User: The target is tropinone reductase I from flowering plants, possibly just one domain of it, and the binder is a nanobody. Where do they meet?

Target sequence: MADSSASNLSQRWSLKGMTALVTGASKGIGHAIVEELAGLGATIHICARNKDDIATCLKNWEAKGYQVTGSVCDVSVPAEREELMKTVSSVFGGKLNILVS

Starting nanobody: EVQLVESGGGLVQPGGSLRLSCAASGFTVSDYYMSWVRQAPGKGLEWIGRIYTSGSTNYNPSLKSLVTISRDNSKNTLYLQMNSLRAEDTATYYCARYRLTFDEERPYYYWGMDYWGQGTTVTVSS

Backbone model:
Amino acid sequence: MADSSASNLSQRWSLKGMTALVTGASKGIGHAIVEELAGLGATIHICARNKDDIATCLKNWEAKGYQVTGSVCDVSVPAEREELMKTVSSVFGGKLNILVS
Amino acid sequence: EVQLVESGGGLVQPGGSLRLSCAASGFTVSDYYMSWVRQAPGKGLEWIGRIYTSGSTNYNPSLKSLVTISRDNSKNTLYLQMNSLRAEDTATYYCARYRLTFDEERPYYYWGMDYWGQGTTVTVSS
């Protein structure tokens, strides 16, 4: 009989206290990444171009108990990326741990 | 006019239980996310929990075993059940409507509590 109880407890990853920015996150792979990171306890900021898609995602994620905020941002535009990073810094108190683009 | 009125506070012995009510008018409580928050004397605000439109709930982990949030849609009323009360649970208890807010200038979405009740005071004392 293998004693796997201690090793099973160590297999669960926790991201509580970690902050993440996920770009392009209102749909597709970005959306799935937010689900995984927030499910592990991370605080998430997303960005996407479509305001209504962001609002829909944020409502669904809040109902799951995830801590998520989101910016309207076209990441191909430098000025919009600059504003995004100012918002991210403000929302996360100056600390960004994870960036997914 | 949106209005939230908390009631059911009072003096209770340590170890006791209490159910607080939040009567809503001017909107349908089940159409919004709703929160309970408390403020102990001389302290900051402490979030207790939230109920979502689906009826699912999320709680402050430090209070999760002691509290239950529910609603009665026929009475447009939100409830907070508190059990095993201790002296440190002495506070003014507020309900608040919780909604997604958009800052046009930055631009980004954030969550905020846009309407609050006046609060009901709970004192836990022997």

Advisor: The site covers a target helix running through Lys51 to Lys64, the following loop, and the strand from Val68 to Val72. It also includes His45 on another strand and Thr87 and Val91 on another helix. Numbering is sequential along each chain, without an antibody scheme. Every structure and binding outcome here is computed rather than measured.

User: What happens with Asn58Thr and Tyr109Leu in the nanobody?

Advisor: The predicted effect is strongly negative. Binder Tyr109, in CDR3, lies against target Lys51, Ile54, Ala55 and Leu58, hydrogen-bonds to the Lys51 backbone, and pairs backbone to backbone with target Gly70. Binder Asn58, in CDR2, only grazes target Gly65. The variant cannot be placed reliably. Losing the tyrosine seems the likelier cause, but the changes are not separated.

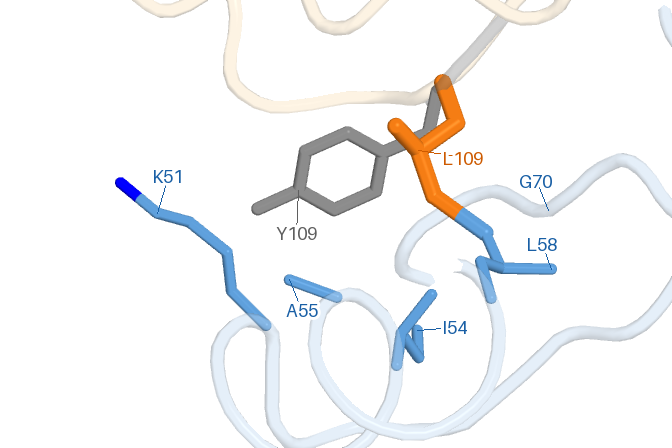
Tyr109Leu is shown with the old side chain gray, the new one orange, and target residues, including Lys51, Ile54 and Leu58, blue. These views use one predicted model apiece and draw its polar contacts as dashes; the text goes by what most predictions agree on, which may be fewer bonds.

User: What about Tyr52Phe?

Advisor: It comes out behind the starting design in the prediction. This CDR2 tyrosine touches target Glu62 and Ala63 and hydrogen-bonds to the Glu62 backbone. Phenylalanine, lacking the hydroxyl, keeps only the Ala63 contact, and binder Tyr98 also loses its hydrogen bond to target Glu62. The hydroxyl probably helps hold this arrangement together.

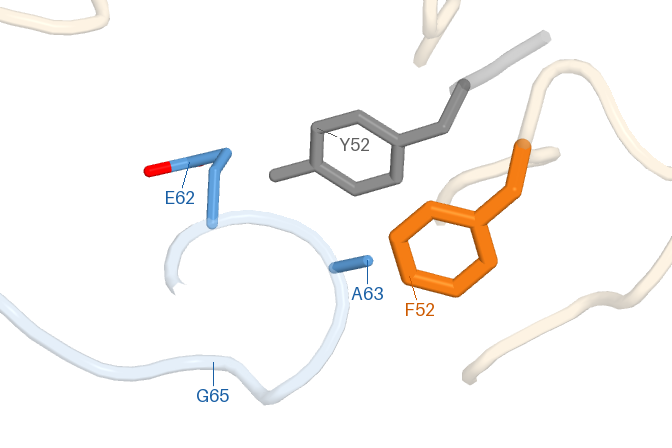
Tyr52Phe appears beside target Glu62, Ala63 and Gly65.

User: And Tyr108His with Tyr109Asp?

Advisor: The modelled interface deteriorates sharply. Binder Tyr108 rests on target His45, Ser71, Thr87 and Val91, so this step replaces adjacent CDR3 rings that both have broad contacts. No dependable binding arrangement emerges, perhaps because smaller, more polar side chains cover these surfaces poorly.

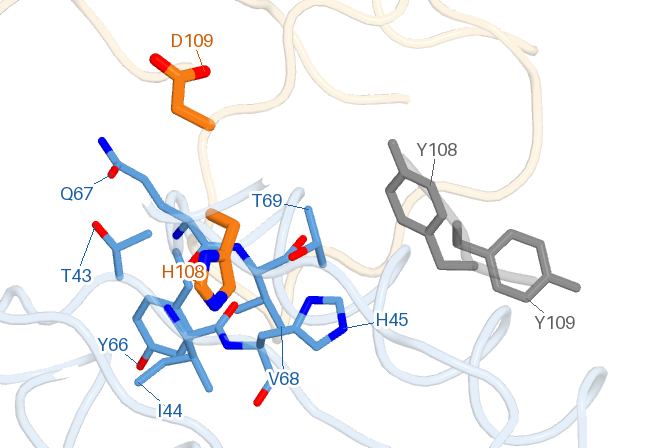
Tyr108His and Tyr109Asp are overlaid on the earlier pose, with target residues including His45, Gln67 and Thr69.

User: How do Leu100Phe and Tyr108Asn fare?

Advisor: They underperform badly in silico. Binder Leu100, in CDR3, fits against target Ala55, Leu58 and Lys59. Phenylalanine could crowd that helix, while asparagine offers much less surface than binder Tyr108. With the variant's position uncertain, either could be responsible.

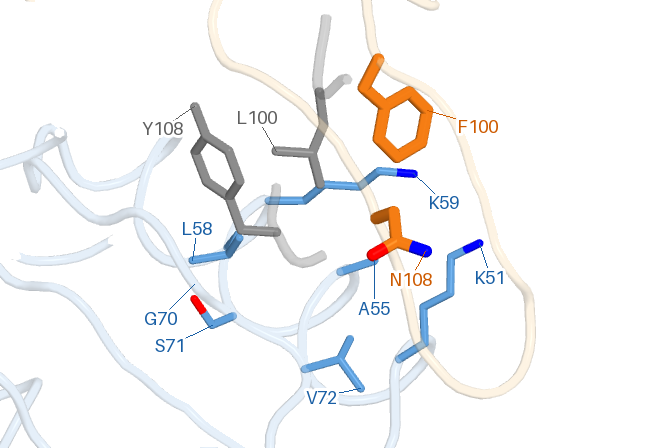
Leu100Phe and Tyr108Asn are overlaid on the earlier pose, with target residues including Ala55, Leu58 and Ser71.

User: What does Thr53Ser do?

Advisor: The prediction is essentially unchanged. Neither residue at this CDR2 position makes a lasting target contact, so removing a methyl group appears to matter little here. The starting design remains the best so far.

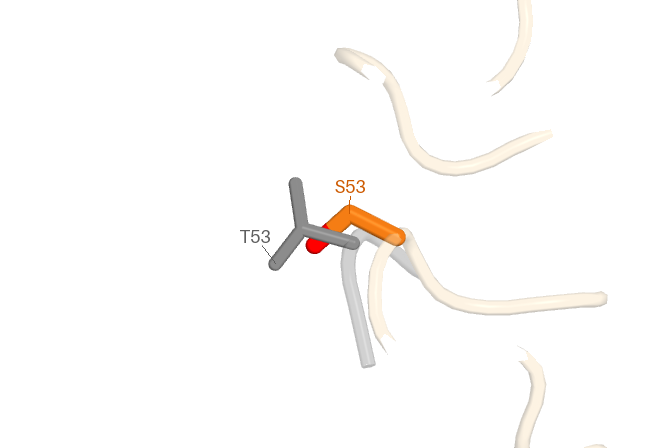
Thr53Ser is shown with no target residue near enough to draw.

User: And Tyr109Ile alone?

Advisor: The modelled interaction gets much weaker. The nanobody no longer settles convincingly on the target, and here the loss traces to one position. Isoleucine is hydrophobic, but its short, branched shape probably cannot replace a flat ring lying along the target helix from Lys51 to Leu58.

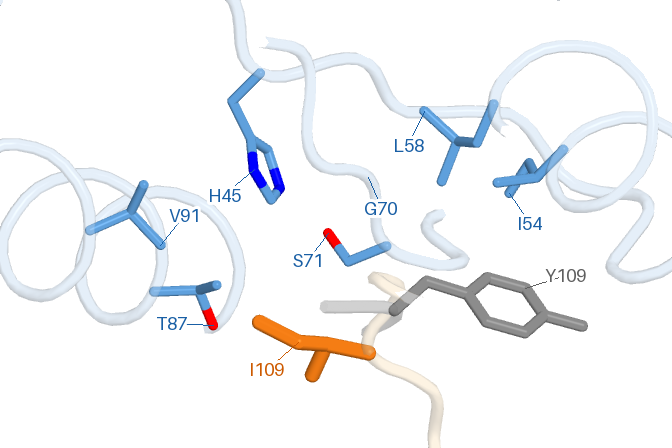
Tyr109Ile is drawn with target residues including Ile54, Leu58 and Gly70.

User: What comes of Tyr33Trp with Trp111Gly?

Advisor: The pair falls far behind in the prediction. Binder Tyr33, in CDR1, touches target Glu62 and hydrogen-bonds to the Lys59 backbone, while binder Trp111, in CDR3, covers target Leu58, Lys59 and Glu62. The variant has no trustworthy placement. Glycine removes that cover and may loosen the loop, though the bulkier CDR1 residue could also interfere.

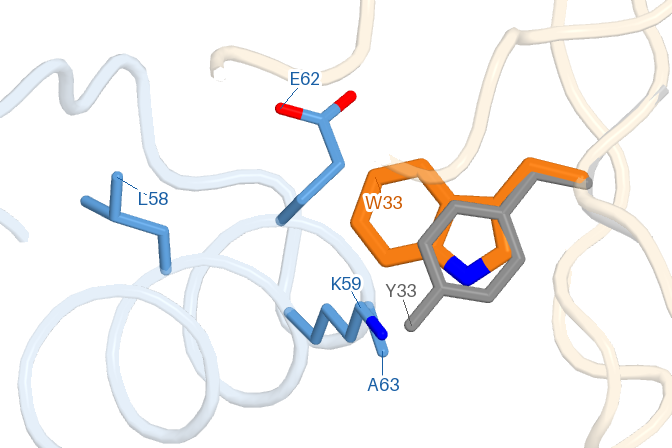
Tyr33Trp is overlaid on the earlier pose beside target Leu58, Lys59, Glu62 and Ala63.

User: How about Phe102Pro with Tyr109Ile?

Advisor: The predicted effect is heavily negative. Binder Phe102, in CDR3, spans target Lys51 and Val72, and proline would remove its aromatic ring and constrain the backbone. No clear docking results, but Tyr109Ile does that alone, so the proline's own cost is unknown.

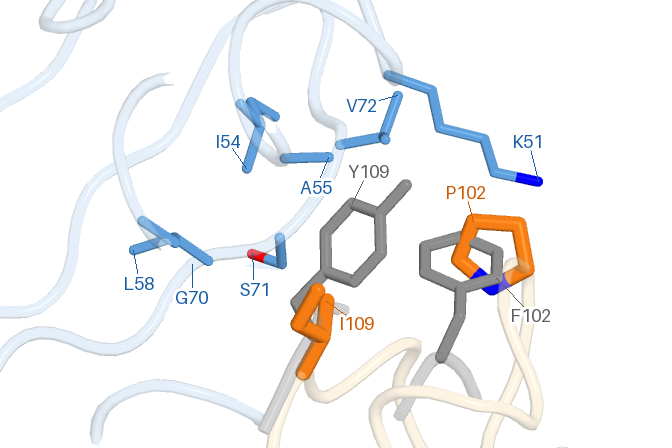
Phe102Pro and Tyr109Ile appear with target residues including Lys51, Leu58 and Val72.

User: What does Glu104Arg do?

Advisor: It greatly weakens the modelled interaction. Binder Glu104, in CDR3, forms a salt bridge with target Lys51. Arginine would put a positive charge opposite that lysine, which plausibly explains why the complex is no longer predicted with confidence.

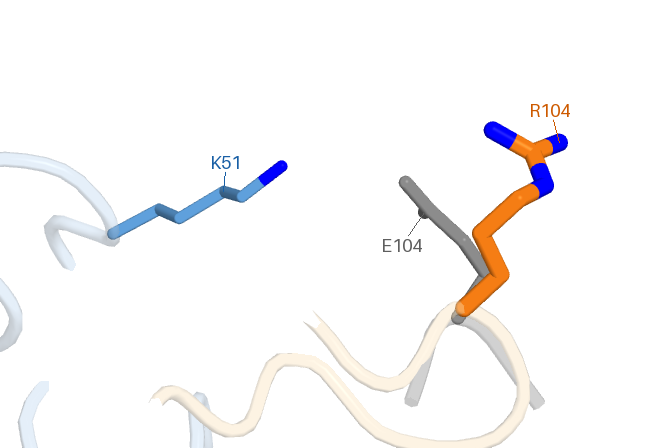
Glu104Arg is overlaid on the earlier pose beside target Lys51.

User: And Tyr33Met with Pro107Arg?

Advisor: This pair comes out ahead in the prediction and becomes the best design so far. Binder Met33 keeps the contact with target Glu62 but gives up the hydrogen bond to the Lys59 backbone. In CDR3, Arg107 retains proline's backbone hydrogen bond with target Val72 and also leans against that residue.

CDR2 contacts shift too. Binder Thr53 now hydrogen-bonds to target Glu62 through both backbone and side chain, while binder Arg50 loses its salt bridge to it. Binder Tyr52 gains target Gly65, losing Ala63 and its bond to the Glu62 backbone. The new bonds may outweigh the losses, but neither change can take sole credit.

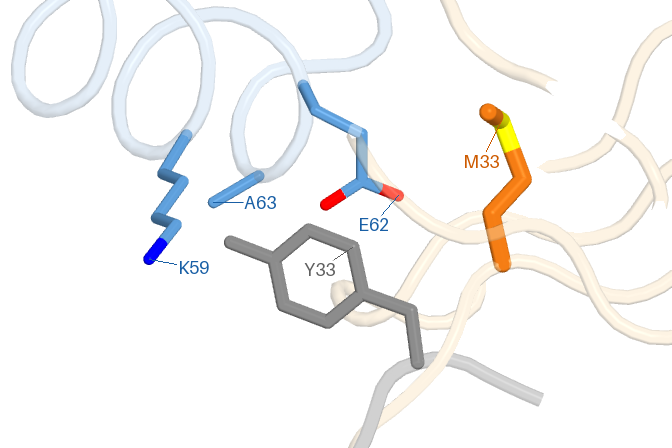
Tyr33Met is shown with target Lys59, Glu62 and Ala63.

User: From that design, what do Ser56Ala and Tyr109Val give?

Advisor: The modelled interface deteriorates severely. Binder Val109 keeps target Ile54, Leu58 and the backbone bond with Gly70, but no longer reaches Lys51 or Ala55. Binder Tyr108 loses target Ser71, and binder Trp111 loses target Leu58. In CDR2, Ser56Ala removes only a glancing contact with target Gly65, so the undersized valine is the stronger suspect.

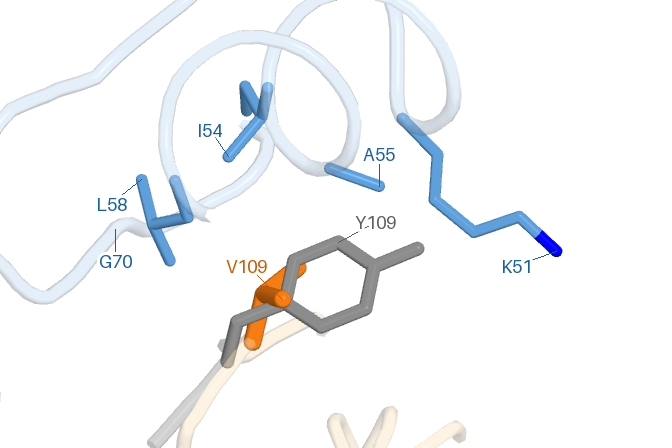
Tyr109Val appears with target residues including Lys51, Ala55 and Leu58.

User: What about Thr53His with Tyr108Trp?

Advisor: They underperform in silico. Binder His53 touches target Ala63 but lacks threonine's hydrogen bonds to Glu62. Binder Trp108 trades target His45 for Thr69, and binder Tyr109 loses its bond to the target Lys51 backbone. Histidine may be too bulky to fit beside the glutamate, although both changes could contribute.

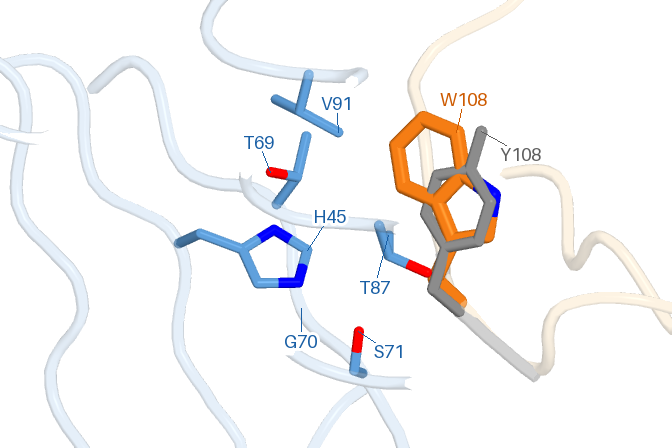
Tyr108Trp is drawn with target residues including His45, Thr69 and Val91.

User: How do Tyr52Asn and Arg106Glu compare?

Advisor: They come out about level in the prediction and are not kept. Binder Asn52 replaces ring contacts on target Glu62 and Gly65 with a hydrogen bond to the Glu62 backbone. In CDR3, the marginally involved Arg106 becomes a glutamate near target Glu83, which has the same charge. Binder Arg50 gains a hydrogen bond to target Gln67, while binder Trp111 loses target Leu58. Gains and losses may cancel.

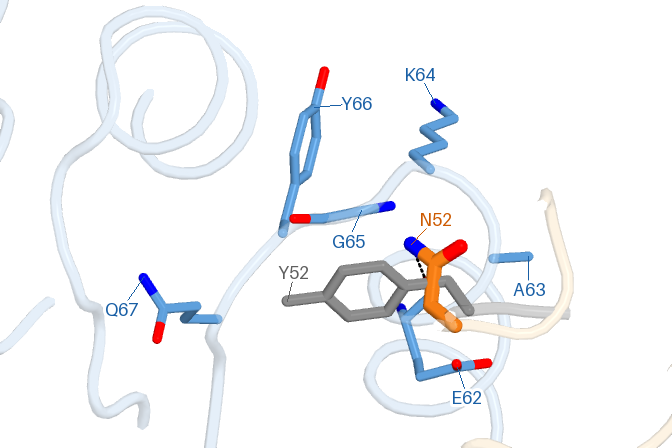
Tyr52Asn is shown beside the target stretch from Glu62 to Gln67.

User: And Tyr52Phe with Phe102Met?

Advisor: The predicted effect is neutral, so neither carries forward. Binder Phe52 touches target Glu62 and Gly65 just as tyrosine does, and the hydroxyl seems dispensable now that its earlier bond is gone. Binder Met102 keeps target Lys51 but loses Val72, and binder Ser54 loses a hydrogen bond to the target Ala63 backbone, with no evident net cost.

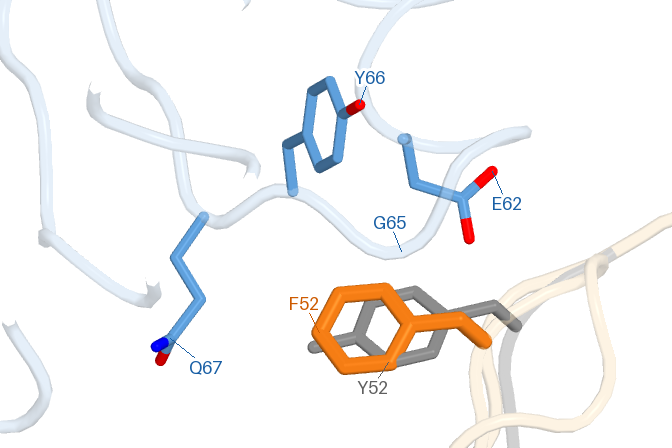
Tyr52Phe appears with target Glu62, Gly65, Tyr66 and Gln67.

User: What if Tyr52Phe comes with Thr53Ser?

Advisor: The modelled interface improves, making this the best design so far. Binder Phe52 extends its contacts to target Gln67, and binder Ser53 keeps the hydrogen bonds to target Glu62 without pressing against it. Binder Arg50 bonds to target Gln67, binder Ser54 exchanges its bond to target Ala63 for contact with target Lys64, and binder Trp111 loses target Lys59. The trimmed side chains may let CDR2 settle more comfortably. Neither change helps alone in the starting design, so context appears to matter.

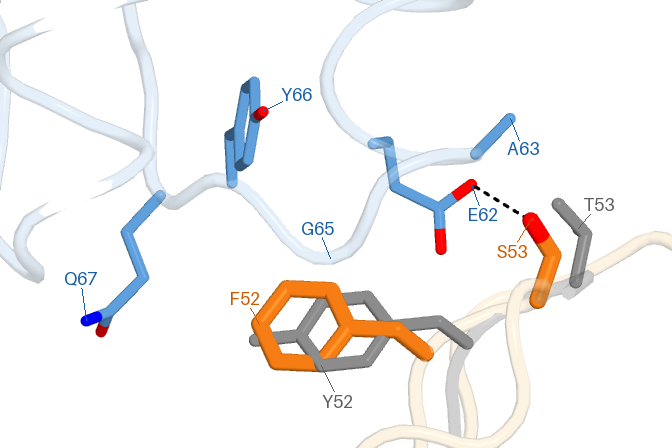
Tyr52Phe and Thr53Ser are drawn with target residues including Glu62, Gly65 and Gln67.

User: With those in place, what about Tyr108Ile and Tyr109Phe?

Advisor: The modelled interaction gets weaker. Binder Ile108 no longer reaches target Val91. Binder Phe109 preserves the ring contacts but cannot hydrogen-bond to the target Lys51 backbone. Binder Trp111 loses target Leu58 and a hydrogen bond to the Val68 backbone. A new salt bridge from binder Arg107 to target Glu80 apparently fails to compensate.

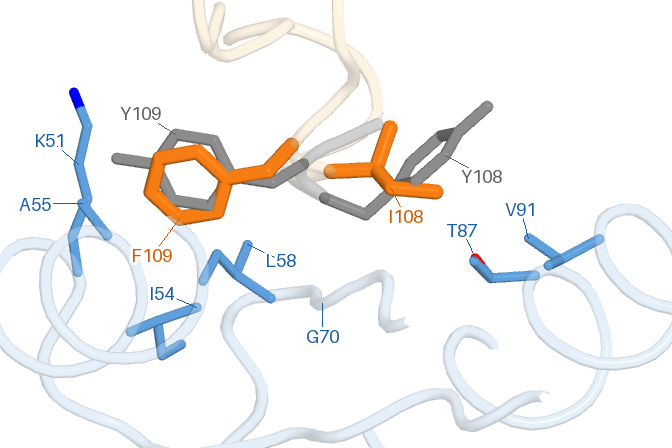
Tyr108Ile and Tyr109Phe appear with target residues including Lys51, Leu58 and Val91.

User: And Ser53Thr with Arg106Thr?

Advisor: This step comes out behind in the prediction. Binder Thr53 keeps the hydrogen bonds to target Glu62 and presses against it again, while binder position 106 only brushes target Thr87 either way. Binder Ser54 loses target Lys64, and binder Trp111 regains target Lys59 but loses Leu58 and its Val68 bond. The restored methyl group may nudge the fit in this context, though its effect is not isolated.

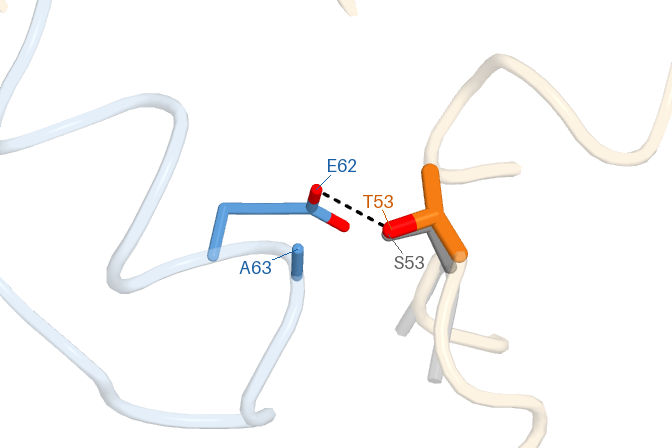
Ser53Thr is shown beside target Glu62 and Ala63.

User: What does Ser54Asn do?

Advisor: It outperforms the best design so far in silico and is kept. Where this CDR2 serine simply touches target Lys64, asparagine contacts both Ala63 and Lys64 and hydrogen-bonds to the latter's backbone. Its longer amide side chain seems well suited to the end of the helix, where backbone groups are often free to bond. Binder Tyr109 loses its bond to the target Lys51 backbone, suggesting that this bond is not essential.

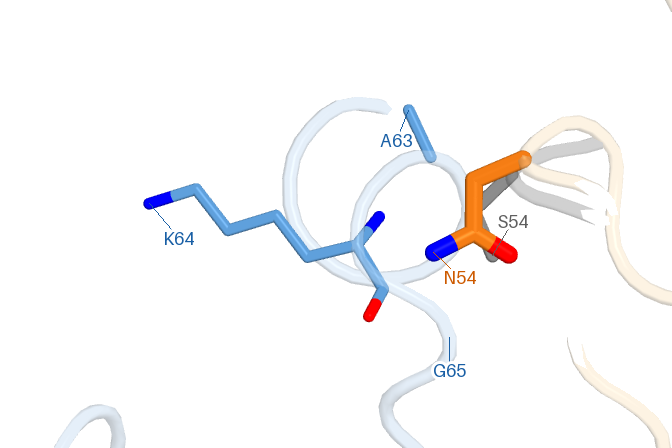
Ser54Asn appears with target Ala63, Lys64 and Gly65.

User: Which design is best overall, and what does this target want from a binder?

Advisor: The best carries Tyr33Met, Tyr52Phe, Thr53Ser, Ser54Asn and Pro107Arg. It comes out far ahead of the start in the prediction, with a confidently modelled interface.

Final sequence: EVQLVESGGGLVQPGGSLRLSCAASGFTVSDYMMSWVRQAPGKGLEWIGRIFSNGSTNYNPSLKSLVTISRDNSKNTLYLQMNSLRAEDTATYYCARYRLTFDEERRYYYWGMDYWGQGTTVTVSS

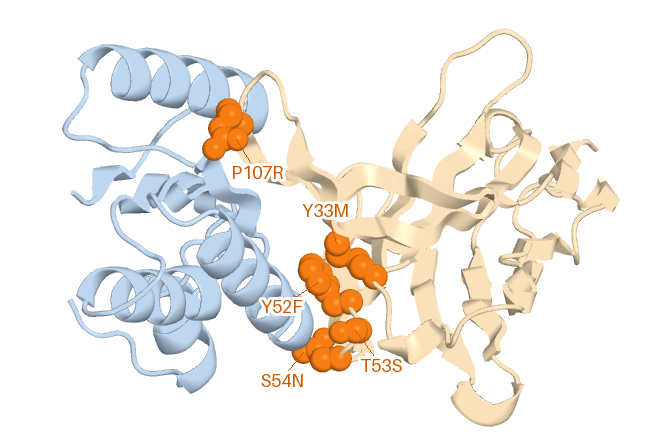
The whole final complex shows the target in pale blue, the binder in pale orange, and side chains that differ from the start as orange spheres.

The predictions favor large, mostly aromatic side chains in CDR3. Binder Tyr109 lies along the target helix, joined by binder Leu100 and Trp111. Binder Phe102 spans target Lys51 and Val72, and binder Tyr108 covers the patch around target His45 and Val91. The backbones of binder residues 107 and 109 pair with the target strand, and an acidic residue at binder position 104 complements target Lys51.

Around target Glu62 and the following loop, they favor close fit and well-placed hydrogen bonds. On the binder, Met33 and Phe52 supply nonpolar contact, a small hydroxyl side chain at 53 bonds to the glutamate, Asn54 reaches the target Lys64 backbone, and Arg50 bonds to target Gln67.

The predictions most clearly disfavor a smaller, nonaromatic residue at binder position 109 and a positive charge at 104. Replacing binder Tyr108 or Trp111, or enlarging binder residues 53 or 100, also looks risky, though that evidence comes only from paired changes.